A minibinder for a ferritin/DPS domain

A site that mixes exposed hydrocarbon with charged groups poses a chemical problem: a binder must cover the nonpolar surface without leaving polar atoms stripped of water and unpaired. The ferritin/DPS domain-containing protein from Nitrospirota presented such a site, spread over helices and an adjoining loop.

The target sequence, possibly one domain of the protein, was: MKNKEIIDLLNQDLTGEIEAILIYMRNSFVTSQCKPSRTMEEIAKDEMRHAEKLSEMIVDLGGVPSMLHKELDFGQRGVKGYLKKLVSLEKGAIAMYKDHIEKIPDKKIRKLLTHILHEEEEHLEEFTELLKQM

The starting three-helix minibinder of 72 residues was: DEQERLRRFAQAILDFVEFLERLAERRGKDDGDEITELRERISRAAKNGTEEEWDELFRTIFKAILEFFRER

A model of the two together, with the target as the first chain:
């Protein structure tokens, strides 16, 4: 697999992370319930760290960090609708990282993506537990 | 305090944007003045900002991030 192909996959990952940062942050700002709002905020900070590490990897490979064009969908109005959207995003991220880990042969990159995958699995559990409490 | 929480969160987003702009300097872009202006607006909103001012600032930050990533 050539660096160009790897960079394309990593930019897909970065696009998802930027999307998550923006949606989680906005939904945290508009959520009045303290626990869901703080959970969205803390997880958005995790996604920022993921985006930084992905961007560094892309630059190290000679690529340019970029986001594919995307219209943001914040979910249906209300904390429950927001949490359902966030669960959907985490499930999509988990599937995407699993696919990219299978495709990319480089061990350093696979280690990074595996670490991120495990954090996304934790995020899914957190949002799912909040949704159950609704 | 809710104003202080929003200030810290908005500041975290600008720190992330600043990181991305440092990466973009490898592409020769000029970025310092816009970030400084946004940081000053966050500081003012944290002291005296209405909910409406925070809404507008968030939209401005959001738009800036999206525009940054549209360029190659």
């Amino acid at each position: 697999m050539k660096n160009k192909e790897i960079i394309d996959l990593l930019n897909q990952d970065l696009t998802g992370e930027i999307e998550a940062i923006l949606i989680y942050m906005r939904n945290s700002f508009v959520t009045s319930q303290c626990k869901p709002s703080r959970t969205m905020e803390e997880i958005a900070k995790d996604e920022m760290r993921h985006a930084e590490k992905l961007s560094e990897m892309i630059v190290d490979l000679g690529g340019v960090p970029s986001m594919l064009h995307k219209e943001l969908d914040f979910g249906q109005r209300g904390v429950k609708g927001y949490l359902k959207k966030l669960v959907s995003l985490e499930k999509g991220a988990i599937a995407m990282y699993k696919d990219h880990i299978e495709k990319i042969p480089d061990k350093k990159i696979r280690k990074l993506l595996t670490h991120i995958l495990h954090e996304e699995e934790e995020h899914l559990e957190e949002f799912t537990e909040l949704l159950k409490q609704m | 305090d809710e104003q202080e929480r929003l200030r810290r969160f908005a500041q975290a987003i600008l720190d992330f944007v600043e990181f991305l702009e440092r990466l973009a300097e490898r592409r020769g872009k000029d970025d310092g003045d816009e970030i400084t202006e946004l940081r000053e607006r966050i500081s003012r909103a944290a002291k005296n900002g209405t909910e409406e001012e925070w809404d507008e600032l968030f939209r401005t930050i959001f738009k800036a991030i999206l525009e940054f990533f549209r360029e190659r």

Nothing was measured in the laboratory, and all structures and binding outcomes were computed. Each mutant was compared with the template, the best design up to that point.

The binder substitutions F16R, L20N and F62I made predicted binding far weaker. In the template, F16 on helix 1 lay against target I18, I21, M48, A51 and E52, L20 grazed target S55, and F62 on helix 3 covered target L22, L72 and F74. The mutant could not be placed reliably, plausibly because a charge had entered a largely nonpolar patch while a second ring was removed.

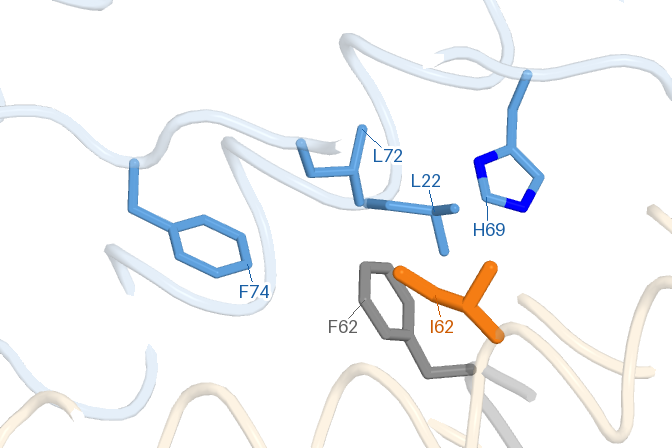
F62I is shown with the old side chain in gray, the new in orange, and target L22, H69, L72 and F74 in blue. Here and below, any dashes link polar atoms that lie close in one sampled model; a bond that most other predictions lack is treated as absent in the text.

I13V, F16Y and F58H were computed to be unfavorable. The binder shifted, and its Y16 met target I21, L22, M25 and M48 but left I18, A51 and E52. The shorter V13 lost target M25, and H58 kept target F29 while losing M25 and R26. New contacts from binder L23 and R26 apparently did not compensate.

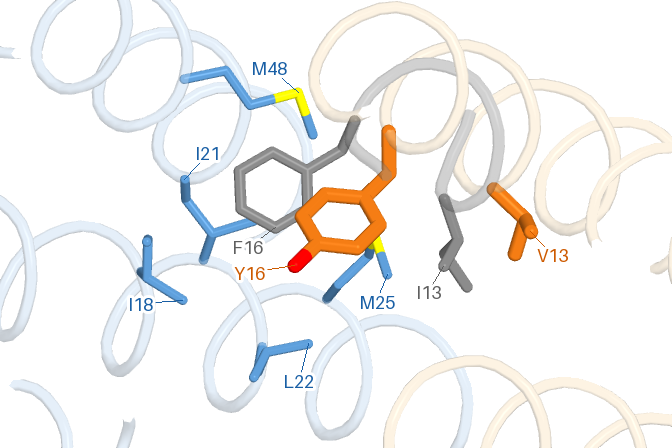
F16Y and I13V near target I21, L22, M25 and M48, with the old binder overlaid on the new pose.

Predicted binding was weaker with I13Q, F16V, L23E and L66M. Binder V16 only brushed the target, and Q13 gave up target M25. Binder E23 formed a hydrogen bond to target S55, while position 66 moved from target L22 and M67 to H69 and K70. The hydrogen bond was probably poor payment for the lost nonpolar packing.

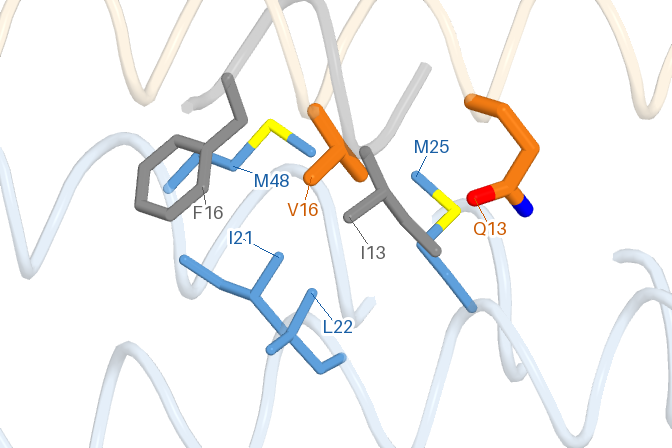
F16V and I13Q near target I21, L22, M25 and M48, with the old binder overlaid on the new pose.

The combination of F9K, F16D and R27A was computed to be strongly unfavorable. Binder F9 had covered target M25, F29, E41 and A44, and R27 had touched target V64. No dependable pose emerged, but a carboxylate at position 16 would be costly to bury and might repel target E52.

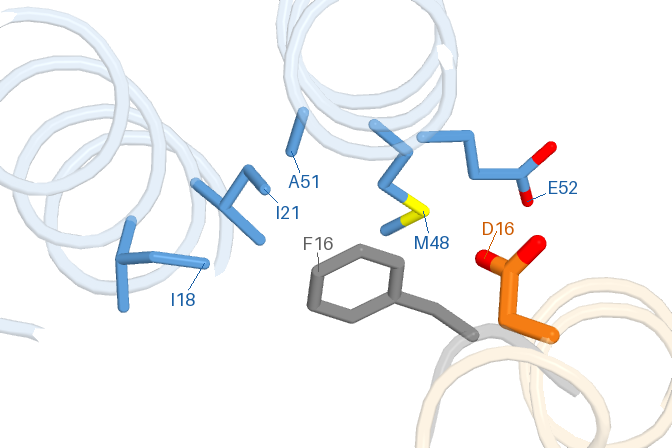
F16D, superimposed on the earlier pose, with target I18, I21, M48 and E52.

R5H, L6I and F16T gave weaker predicted binding. Binder R5 had formed a salt bridge with target E41, and L6 had rested on target F29. The new contacts were uncertain, although a mostly neutral histidine and a small polar threonine seemed unlikely to replace a charge and a ring.

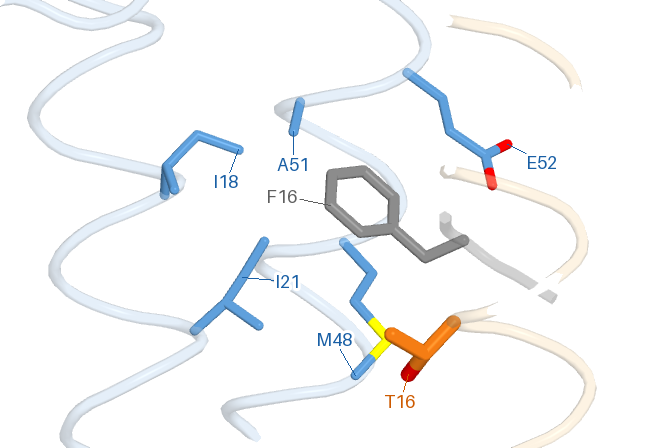
F16T, superimposed on the earlier pose, with target I18, I21, M48 and A51.

With R5H, F16M, R26Y and R27Y, predicted binding was weaker. The binder's arginines 26 and 27 had lain by target V59 and V64, and the mutant found no convincing placement. Methionine kept position 16 nonpolar, hinting that shape mattered too, though the other substitutions could have been responsible.

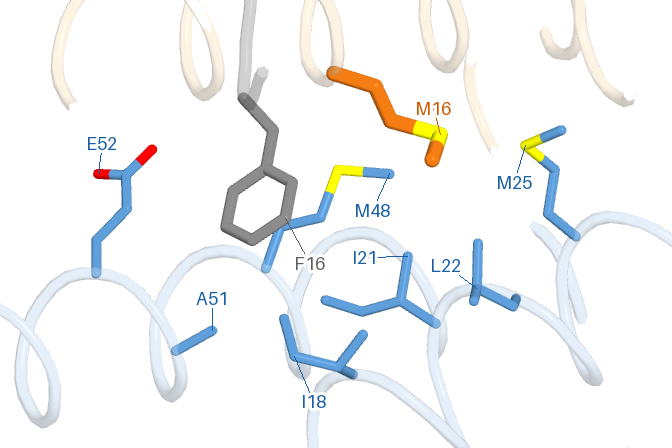
F16M, superimposed on the earlier pose, with target I18, I21, M25 and M48.

R5V, F19Y, F62M and F69R together made predicted binding much weaker. Binder F19 had lain along target E52 and E56, and F69 against target I18, P65, S66 and M67. The new geometry was unresolved, but losing both the F62 and F69 rings may have loosened helix 3 from the target loop.

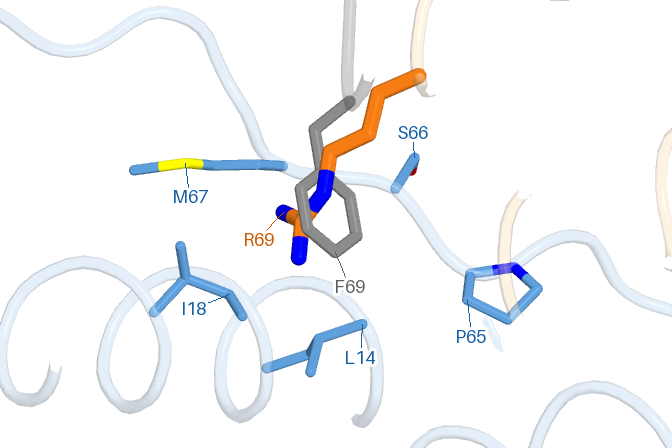
F69R, superimposed on the earlier pose, with target I18, P65, S66 and M67.

The mutant carrying F19I, R26A and F69A was computed to be unfavorable, and its pose was uncertain. Binder R26 had only skimmed target V59, so the likelier cost was the loss of rings at positions 19 and 69. An alanine methyl group covers little of what a phenyl ring can.

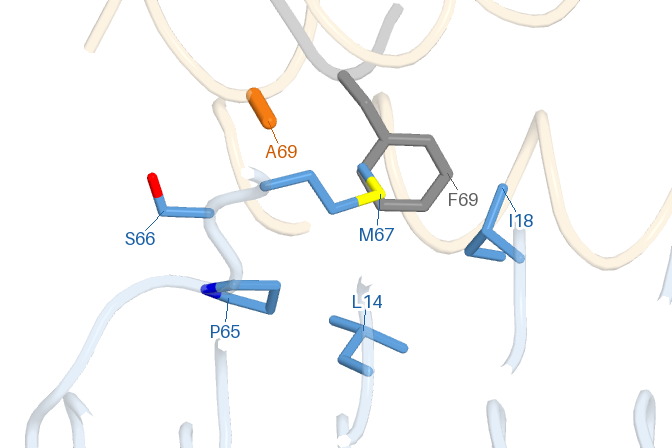
F69A beside target I18, P65, S66 and M67.

R5Y, A10I, F58P and L66W weakened predicted binding. Binder A10 had made no lasting contact, whereas R5, F58 and L66 had all engaged the target. No reliable complex was obtained. Proline, lacking a backbone amide hydrogen, may have distorted helix 3, and tyrosine could not preserve the salt bridge to target E41.

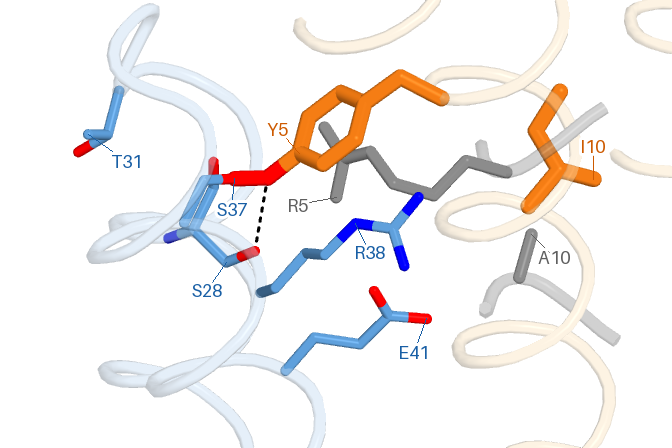
R5Y and A10I near target S28, S37, R38 and E41.

For F16W, L20F and F69M, the computed effect was unfavorable. With no trustworthy pose, the cause remained open. Larger rings may have crowded helix 1 where F16 had fitted against target I18 and I21, or methionine may have covered the target loop less well than F69.

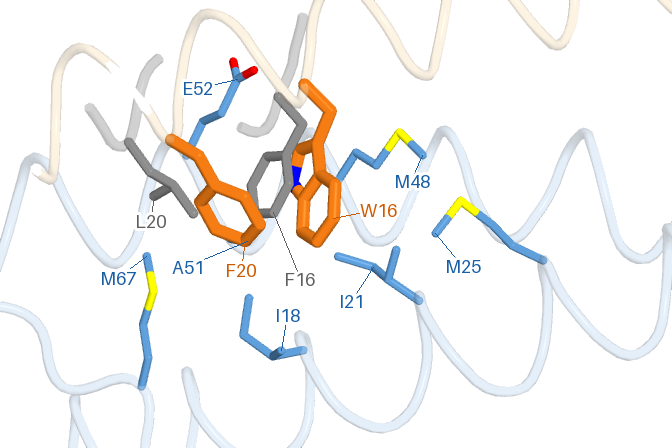
F16W and L20F near target I18, I21, M48 and M67.

F9K, I13L, F58V and E71P made predicted binding far stronger, and this mutant became the template. Binder K9 still lay against target M25, F29 and E41, but added hydrogen bonds to target S37 and to the side chain and backbone of S28. Lysine, a hydrocarbon stem with a polar tip, appeared to suit this mixed patch. Binder L13 retained target M25, V58 met target R26 and F74, and P71 lightly touched the target loop. Binder L23, A46 and E51 also gained contacts. No substitution could be credited alone, but the earlier loss with F9K probably reflected its companions.

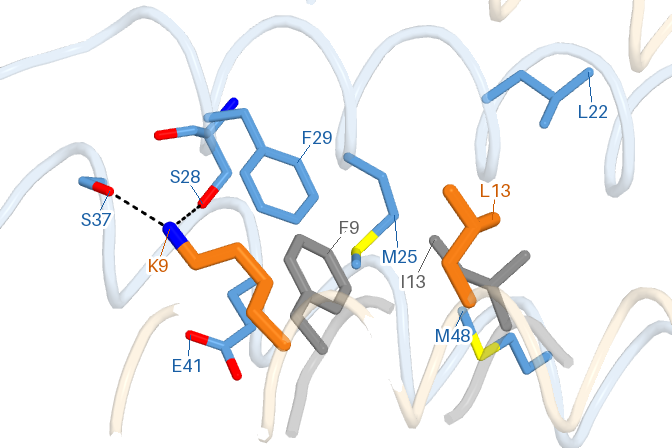
F9K and I13L with target M25, S28, F29, S37 and E41.

Adding A12H, R27N and R70S was computed to be favorable, and all three were carried forward. Binder H12 settled against target K45, which alanine had hardly reached, and L20 gained contact with target I18. Binder N27 kept target V64, while position 70 still had no steady partner. Fuller packing along helix 1 was a possible explanation.

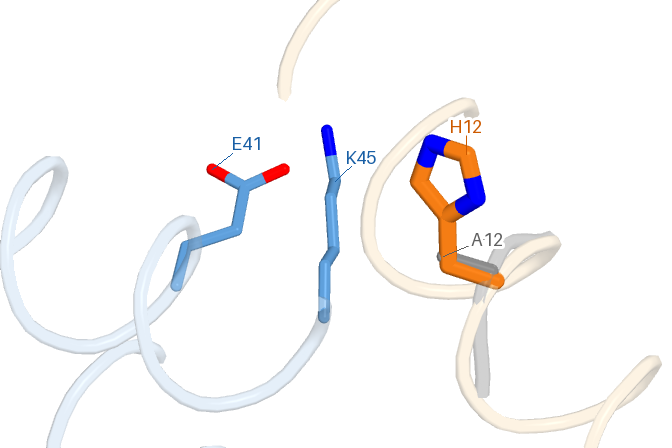
A12H beside target E41 and K45.

Predicted binding became weaker with R26L, E51P and D55A. Binder E51 had formed salt bridges with target R26 and R77 and a hydrogen bond with target Y82, and binder D55 had also paired with target R26. Their replacements offered only packing. Binder L26 reached target V59 and P65, apparently too little to offset the missing charge pairs.

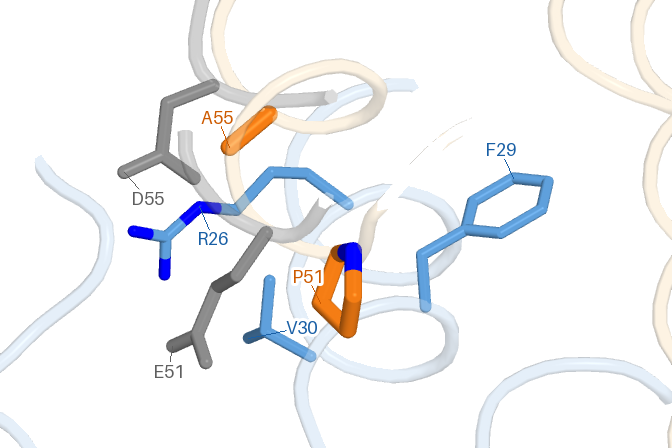
E51P and D55A near target R26, F29 and V30, with the old binder overlaid on the new pose.

K9R, A10Y, W54M and R59M were computed to be highly unfavorable. Binder R9 gained a salt bridge to target E41 but lost target M25, and the pose shifted. Binder W54 had covered target F29 and V30, while R59 had touched target F74 and hydrogen-bonded to the backbone of target L72. Neither methionine, nor Y10, held a steady contact, which likely outweighed the new ion pair.

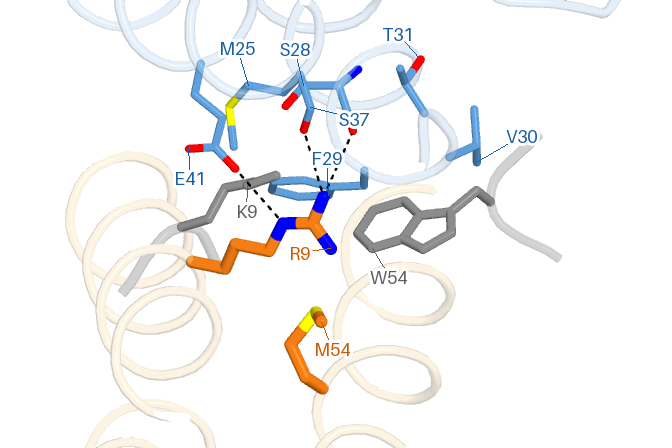
K9R and W54M with target S28, F29, V30, S37 and E41.

Much weaker predicted binding followed W54G, I65V and F69I. The binder moved, with G54 leaving target F29 and V30, and V65 leaving target I18 and M67. Binder I69 touched target M67 and H69 but no longer P65 or S66. Lost nonpolar bulk was the probable cause, and glycine may also have destabilized helix 3.

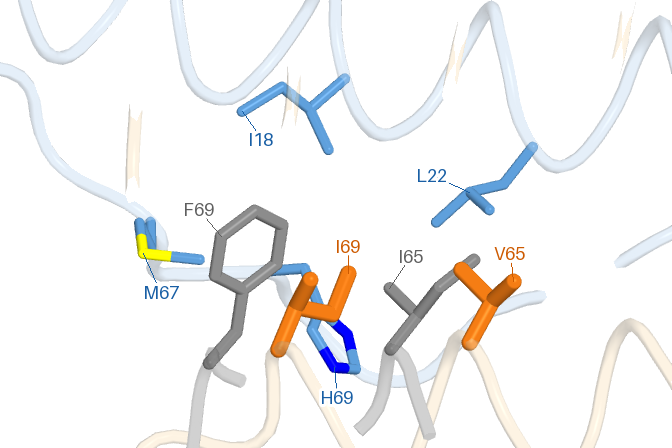
F69I and I65V near target I18, L22, M67 and H69, with the old binder overlaid on the new pose.

D55A, R59L and F69I left predicted binding far weaker. Binder A55 lost the salt bridge to target R26, and L59 touched target L72 without the former hydrogen bond. Binder I69 gained a backbone hydrogen bond with target M67 but gave up P65 and S66. Simple aliphatic groups seemed poor replacements along this face.

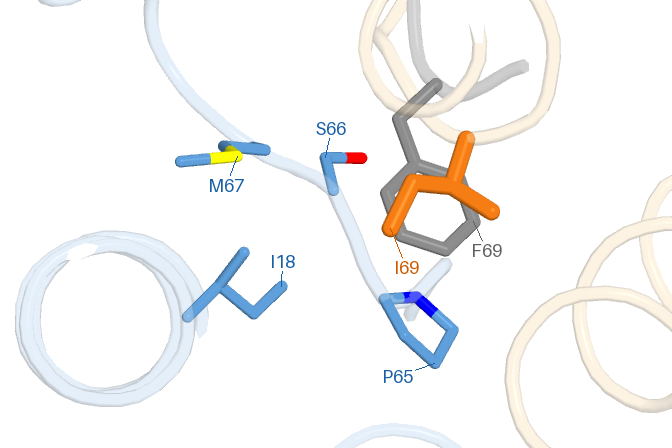
F69I beside target I18, P65, S66 and M67.

F16L, R26W, A46I and R59W were computed to be strongly unfavorable. In a shifted pose, binder L16 met target M25 instead of I18, I21, M48 and A51. Binder I46 lost target F29, and W59 lost target L72 and F74. Binder W26 spread over target S55, E56, V59 and P65, but this gain at the edge apparently could not replace the contacts lost elsewhere.

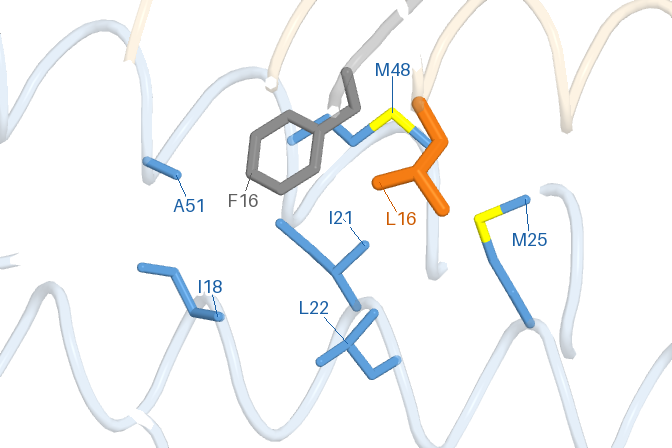
F16L with target I18, I21, M25, M48 and A51.

The best design overall carried F9K, A12H, I13L, R27N, F58V, R70S and E71P. Its interface was modelled with confidence, and its predicted binding was far stronger than that of the starting design.

Its sequence was: DEQERLRRKAQHLLDFVEFLERLAERNGKDDGDEITELRERISRAAKNGTEEEWDELVRTIFKAILEFFSPR

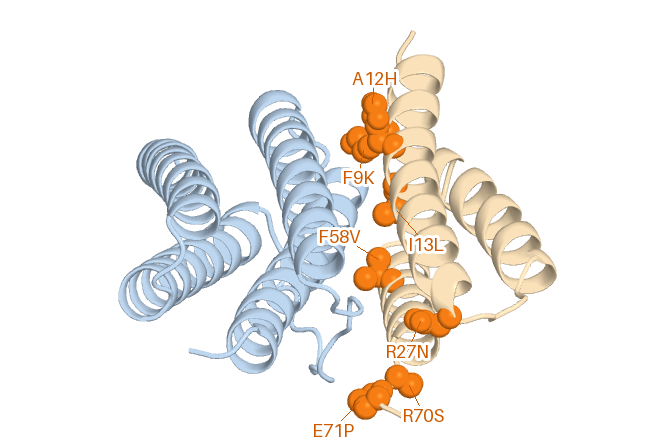
The whole final complex, with the target pale blue, the binder pale orange and side chains that differ from the start as orange spheres.

The predictions favored a nonpolar center bordered by matched polar groups. On binder helix 1, this meant phenylalanine at 16 against target I18, I21 and M48, leucine at 13 on target M25, and lysine at 9 reaching target S28 and S37. On helix 3, it meant W54 over target F29 and V30, a compact valine at 58, and F62, I65 and F69 along target I18, L22 and the loop around M67. At the border, the favored designs had acids at binder 51 and 55 facing the target's arginines, and arginine at 59 bonding to the backbone of target L72.

The predictions disfavored replacing binder F16 or F69, even with other nonpolar residues, as well as removing the border charges or putting proline or glycine into helix 3. Since every mutant combined several substitutions, these preferences remained inferences about the individual positions.